Nanobody design against a Kribbella Holliday junction resolvase

The nanobody covers a patch of the Kribbella Holliday junction resolvase made mainly of two helical stretches and neighbouring loops, where charged side chains lie among alanines and leucines.

Target sequence: MTSANKAKGARWELDIVRYLAAVFGRKVRRPHAEGFEDVGDIHVSPFCLQAKNYADVGTALRVGVAGAELQAARAEEKYGVAVIKRRGKGAADAYVAMSLAAFRDLVEEYHALAEDAWKYRELSR

Starting nanobody: QVQLVESGGGLVQAGGSLRLSCAASGFTVIKHMMRWYRQAPGKEREWVAAIRMNTGSTYYADSVKGRFTISRDNAKNTVYLQMNSLKPEDTAVYYCNVVIWRAFDQKEKYWGQGTQVTVSA

Here is the predicted structure of the unmutated complex.
């Protein structure tokens, strides 16, 4: 990996962190700064995010999703996702990729939480 | 009440094999990732392997890849670690682990009591 490619990847990570931190604040973490084993680029629990800024999007998808799943397993996050740079676009327009299995689990949990919240508000009224 | 109970540890010669089991109860096991860790004397606890119980997808630390296999039996809520080609460096207490997310940013970590694996030269 060349120095230019490392600098490009590092800038992409920081762009993602800045974009997410505007909403999530200190919950956006960069664990490599803690000097421990590599546990992923960026964490917003329960997600481990792998930042990929590759010329070939297909390679970025394959490497990013596989890497994010491994890092989630290692880092005890629930989900691993790849955050893929689009040429000429900022962080808000990045692609986010995960396996269909992980996405199904996320949707199932979303529906369960939404149902519980609705029931709680009805009981509290 | 979440419970994890490891078994199958013991003394084995280098080059040998052991199979560890972790019986899980008190939570919806299929929805979680189950993990094995180990801790050698005087060392920090280290991650060994993980499996997503619903998909069966597996992940390994580099030090054990190709020698260890994690597997599951969802009907028995049990996770296994098949350890082949054992080396003295694999000597450790092996722990089963689950991380349960109670909310998006609330996690609870649960551990078994551990099972000793000793690999003699």

Residues are numbered sequentially along each chain, without an antibody numbering scheme. At the start, binder Met33, Trp47 and Tyr59 rest on the target helix around Ala73, while binder Arg35, Tyr37, Val99, Lys107 and Lys109 gather around target Glu76. Binder Trp101 and Phe104 cover target Pro46.

All structures and outcomes here come from computation, and none has been measured by experiment. Each round mutates the parent, meaning the best design so far.

1. What is the net effect of Asn97→Gln in the binder's CDR3? A gain in predicted binding. Asparagine only grazes target Glu76, whereas glutamine, longer by one methylene, forms a hydrogen bond to it. Fuller engagement of this acidic loop residue probably explains the gain, and the variant becomes the parent.

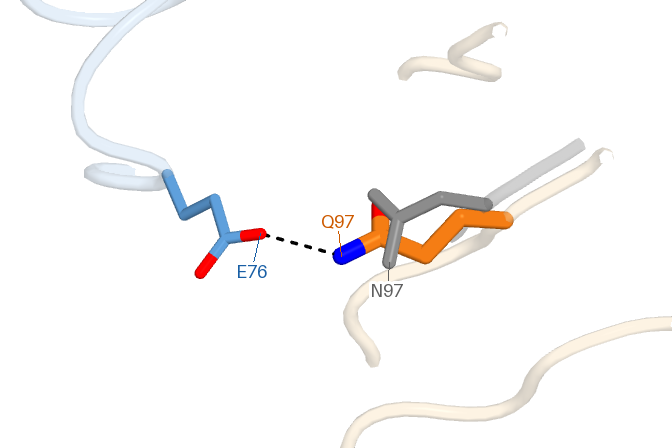
Asn97→Gln beside target Glu76, with the old side chain in gray, the new one in orange and the target in blue. Each close-up shows one of several predicted models, with close polar atoms joined by dashes; only those that persist from model to model count as bonds in the text.

2. How does Arg35→Lys + Asp105→Ser + Lys107→Arg affect recognition of the target? Predicted recognition suffers badly, so the parent stays. Binder Lys35 still bonds to the target backbone but lacks arginine's packing against Glu76. Salt bridges from binder Asp105 to target Lys27 and from binder Arg52 to target Glu69 disappear. The new Arg107 pairs with target Glu76 and Glu77, yet also approaches the like charge of target Arg29. No single mutation can be blamed.

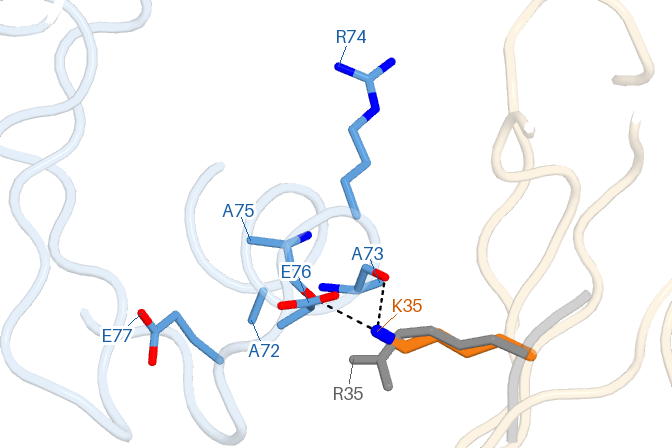
Arg35→Lys with the target stretch from Ala72 to Glu77.

3. If we swap in Tyr59→Ala + Phe104→Trp + Asp105→Tyr, does the binder hold on any differently? Yes, its modelled hold is far weaker. Ala59 still touches target Leu70 but gives up tyrosine's hydrogen bond to Glu69 and its packing against Glu69 and Ala73. Tyr105 loses the salt bridge to target Lys27. Trp104 spreads onto target Phe47 and Leu106, but this added nonpolar contact apparently cannot offset the losses.

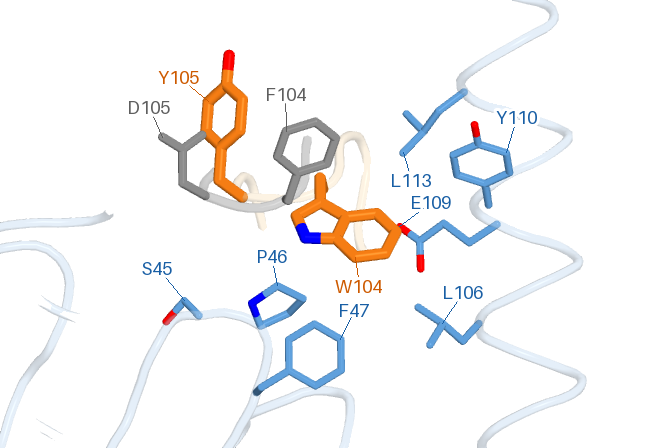
Phe104→Trp and Asp105→Tyr near target Pro46, Phe47, Leu106 and Leu113.

4. What happens to binding when the parent receives Arg52→His + Asn54→Asp + Thr55→Tyr in CDR2? A net gain is predicted. Asp54 trades a hydrogen bond to target Asp105 for a salt bridge with target Arg104. Where threonine only brushes target Ala101, Tyr55 lies against Ala101 and Asp105 of the target, hydrogen bonding to the former's backbone and to the latter. This plausibly outweighs losing Arg52's links to target Glu69 and Lys78, along with contacts elsewhere to target Ala72 and Ser45. The mutations share the credit and join Gln97 in the new parent.

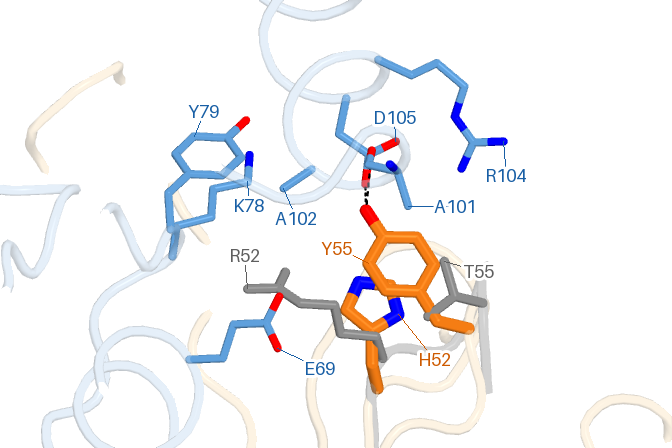
Thr55→Tyr and Arg52→His with target Glu69, Lys78, Ala101, Arg104 and Asp105.

5. How well does the binder recognise its target with Arg35→Asn + Tyr55→His + Phe104→Glu? Far less well, by prediction. The short Asn35 loses the backbone bond to target Ala73 and the packing against Glu76, and binder Met33 leaves Ala73 too. His55 keeps a hydrogen bond to target Asp105 but not to Ala101. Charged Glu104 abandons the largely nonpolar patch around target Pro46. Several regions lose contacts together, so their shares are unknown.

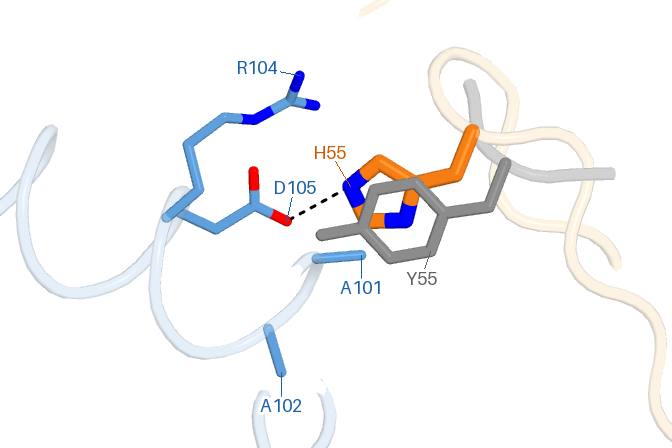
Tyr55→His beside target Ala101, Ala102, Arg104 and Asp105.

6. Does Tyr59→Glu change the binder's hold? Yes, it is predicted to loosen. Glutamate still lies against target Leu70 and Ala73, but it puts a negative charge beside target Glu69, where the parent has an aromatic ring. Repulsion and lost ring packing are the likely costs.

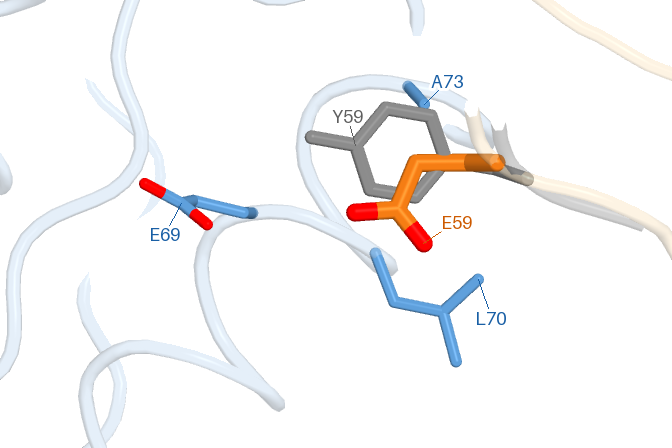
Tyr59→Glu beside target Glu69, Leu70 and Ala73.

7. What is the net effect of Asp105→Tyr alone? Essentially none on computed binding. In this parent, binder Asp105 no longer pairs with target Lys27 and merely skims Ser45, so there seems little to lose. Tyrosine adds packing against target Pro46 without evident benefit, and the parent keeps aspartate.

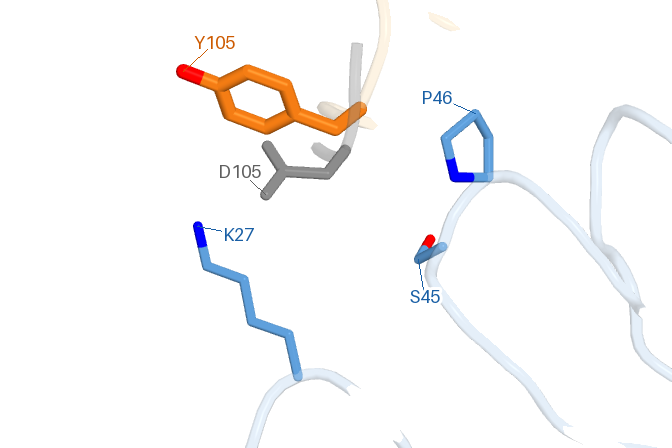
Asp105→Tyr near target Lys27, Ser45 and Pro46.

8. What does Ala50→Ser do to recognition? Predicted recognition suffers. Alanine makes only glancing contact with target Ala73, while serine hydrogen bonds to its backbone. Binder Arg35 and Trp101 regain contacts with target Ala72 and Ser45, respectively, but binder Lys107 loses its bond to the backbone of target Glu76. The contacts do not readily explain the loss; taking a hydroxyl out of water may cost more than its bond returns.

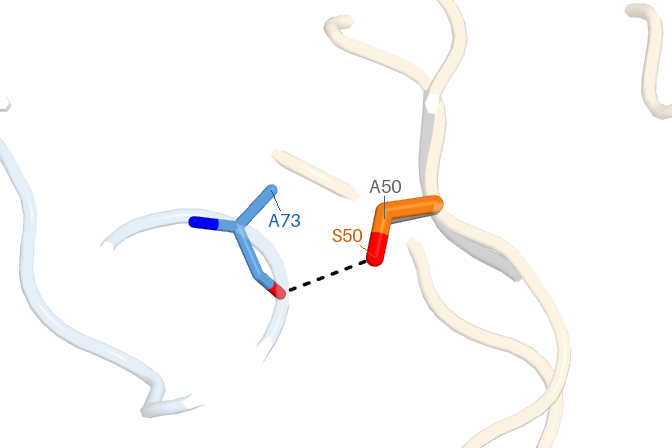
Ala50→Ser beside target Ala73.

9. If we swap in Ala50→Pro, does the binder hold on any differently? Yes, its predicted hold weakens greatly. Proline, like alanine, scarcely meets target Ala73, so the contacts offer no explanation. Its ring restricts the backbone and removes an amide hydrogen, which could disturb the binder's own structure at the start of CDR2.

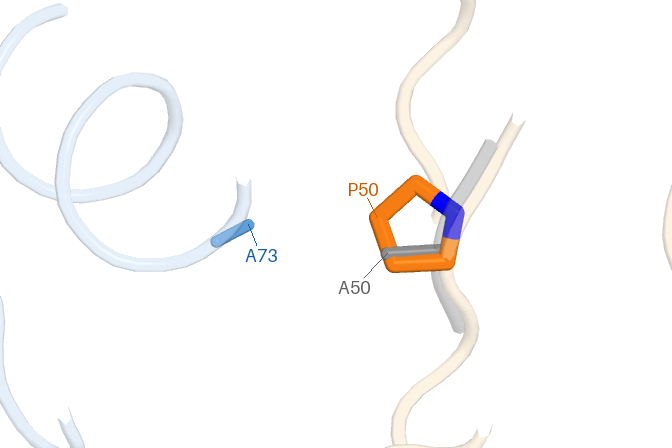
Ala50→Pro beside target Ala73.

10. What is the net result of Tyr59→Asp + Trp101→Glu + Asp105→Asn? A large loss in predicted binding. The variant cannot be placed reliably on the target, so its contacts are unknown. In the parent, Tyr59 covers target Glu69, Leu70 and Ala73, Trp101 covers target Pro46, Glu77 and Lys78, and binder Asp105 is peripheral. Replacing these rings with acids near target glutamates plausibly sacrifices packing and adds repulsion.

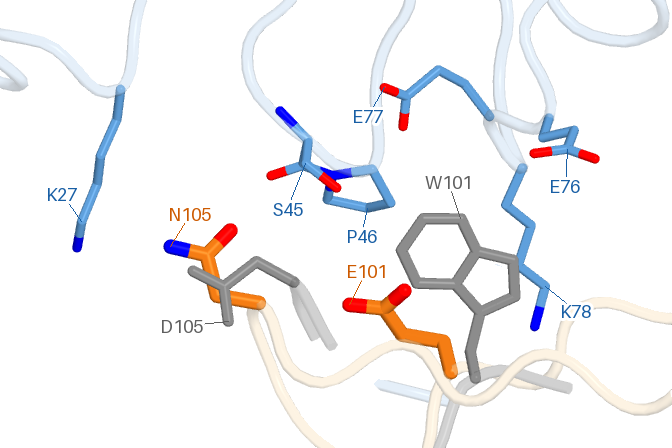
Trp101→Glu and Asp105→Asn with target Lys27, Ser45, Pro46 and Glu76 to Lys78.

11. How does recognition respond to Lys31→Asn + Gln97→Asn + Trp101→Phe? It declines in the model. Asn31 forfeits the salt bridge to target Glu108, and Asn97 the hydrogen bond to target Glu76. Phe101 keeps tryptophan's partners with a smaller ring, while binder Lys107 exchanges its bond to the Glu76 backbone for a salt bridge with target Glu77. The reversal of round 1 probably contributes, though it is not isolated here.

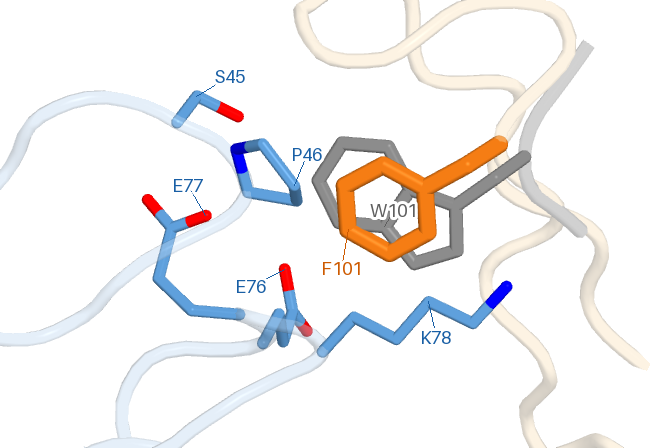
Trp101→Phe among target Ser45, Pro46 and Glu76 to Lys78.

12. Does the binder grip any differently with Gln97→Val? Not really; the predicted grip is about the same. Valine cannot make glutamine's hydrogen bond to target Glu76, but binder Lys107 gains a salt bridge to that residue. This suggests that Glu76 can be satisfied by different partners. The parent retains Gln97.

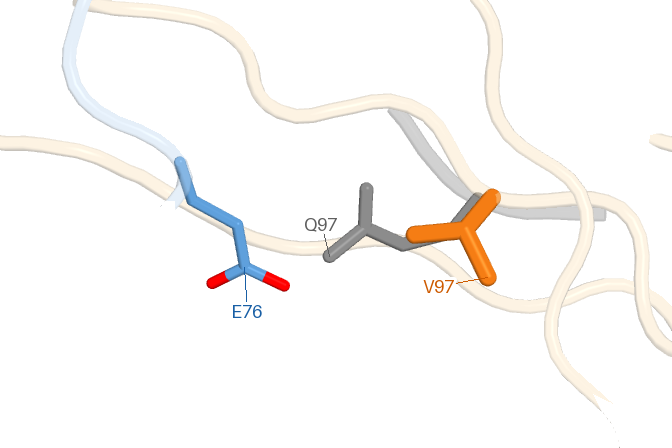
Gln97→Val beside target Glu76.

13. What is the net effect of Arg35→Met + Tyr59→Trp + Lys109→Val? A steep fall in computed binding. Met35 and Val109 still pack against the target but lose, respectively, the backbone bond to Ala73 and the salt bridge to Glu76. The binder shifts, with Trp59 leaving target Ala73 and bonding to the backbone of Ala66. Binder Tyr37 loses its bond to Glu76, and binder Tyr55 swaps its bonds to target Ala101 and Asp105 for one to Glu69. A new salt bridge from binder Lys107 to Glu76 apparently cannot make up for the disruption.

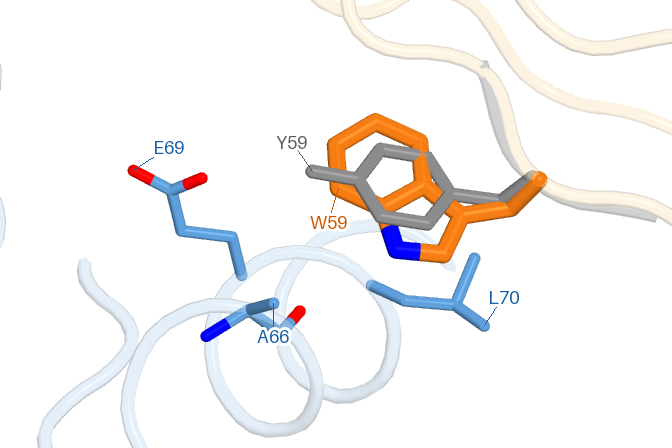
Tyr59→Trp with target Ala66, Glu69 and Leu70, the old binder laid onto the new pose.

14. How does Trp101→Tyr affect recognition? Recognition is predicted to worsen. Tyrosine keeps the packing against target Pro46 and Lys78 and adds hydrogen bonds to the backbone of Glu76 and Lys78, but no longer covers Glu77, which now pairs with binder Lys107. Tryptophan's broad ring seems worth more here than the added polar contacts.

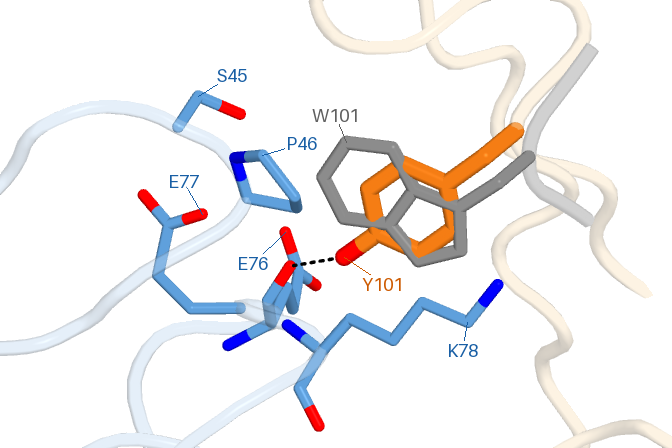
Trp101→Tyr among target Ser45, Pro46 and Glu76 to Lys78.

15. If we introduce Ala50→Gln + Tyr59→Leu + Asp105→Asn, does the hold change? Yes, it is predicted to be much weaker, and no dependable bound arrangement emerges. Glutamine may crowd the spot where Ala50 approaches target Ala73, and leucine lacks the flat ring that Tyr59 lays across the same helix. Binder Asp105 has little contact to lose, but the effects cannot be separated.

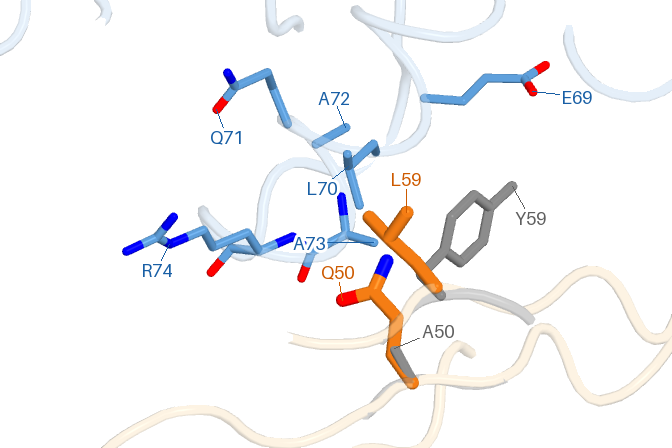
Tyr59→Leu and Ala50→Gln with target Glu69 to Arg74, the variant laid onto the parent's pose.

16. What does Phe104→Tyr do to binding overall? No net effect is predicted. Phenylalanine rests against target Pro46, Phe47, Leu106 and Glu109, whereas tyrosine finds no consistent contact. The unchanged outcome suggests that this packing contributes less than its extent implies. The parent keeps Phe104.

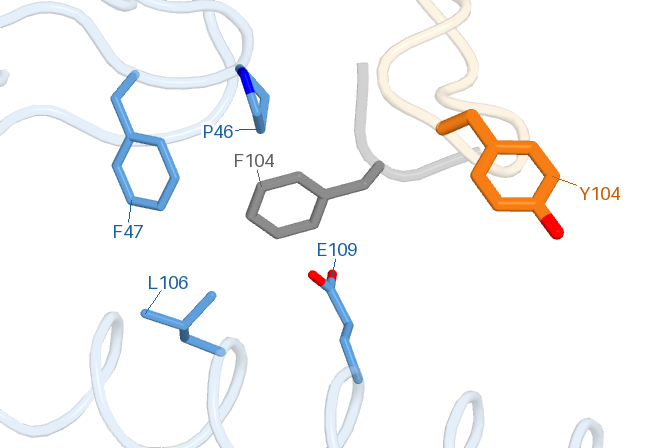
Phe104→Tyr near target Pro46, Phe47, Leu106 and Glu109.

17. How does recognition fare with Tyr55→Gly + Gly56→Asp + Gln97→Asn? It deteriorates sharply in the prediction, which yields no trustworthy placement of the binder. Glycine removes the side chain that engages target Ala101 and Asp105, and Asn97 shortens the reach toward target Glu76. Asp56 adds a charge at a position with no stable contact in the parent. Undoing parts of both earlier gains is a plausible cause.

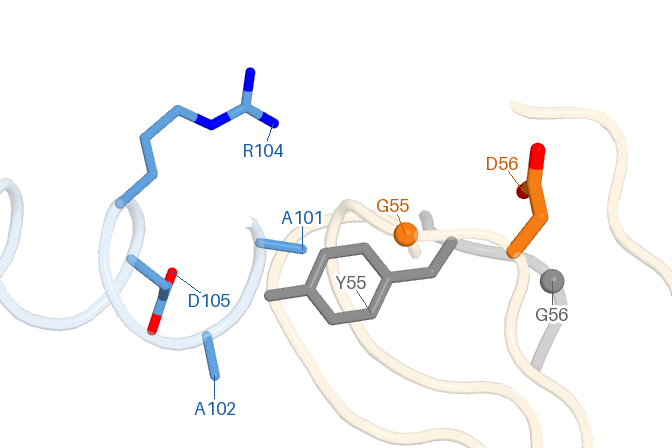
Tyr55→Gly and Gly56→Asp near target Ala101, Ala102, Arg104 and Asp105.

The best design is the parent formed in round 4, carrying Arg52→His + Asn54→Asp + Thr55→Tyr + Asn97→Gln. Its predicted binding is far better than that of the starting nanobody, and its interface is modelled with moderate confidence.

Final nanobody: QVQLVESGGGLVQAGGSLRLSCAASGFTVIKHMMRWYRQAPGKEREWVAAIHMDYGSTYYADSVKGRFTISRDNAKNTVYLQMNSLKPEDTAVYYCQVVIWRAFDQKEKYWGQGTQVTVSA

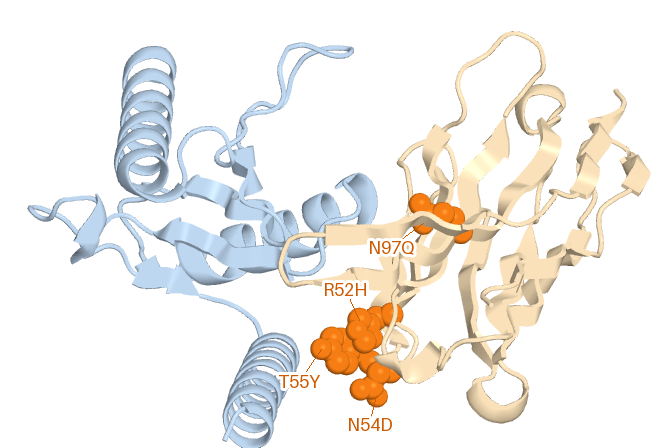
The final complex, with the target in pale blue, the binder in pale orange and the side chains that differ from the start as orange spheres.

The predictions favor a binder that surrounds target Glu76 with hydrogen bond donors and positive side chains, here Arg35, Tyr37, Gln97, Lys107 and Lys109. Position 97 also accepts valine, with Lys107 apparently compensating. Every replacement of Arg35 fares badly, though always alongside other mutations.

They also favor broad aromatic side chains: binder Tyr59 across target Glu69, Leu70 and Ala73, and binder Trp101 against target Pro46, Glu77 and Lys78. On the helix bearing target Ala101, Arg104 and Asp105, the preferred set is binder His52, Asp54 and Tyr55, which supplies an acid for the arginine and a ring that both packs and hydrogen bonds. Binder Lys31, Met33, Trp47 and Val99 make further contacts whose individual worth is untested, while binder positions 104 and 105 each tolerate tyrosine.

The predictions argue against putting an acid at binder position 59, replacing the small Ala50, or trading ring surface at binder position 101 for extra hydrogen bonds.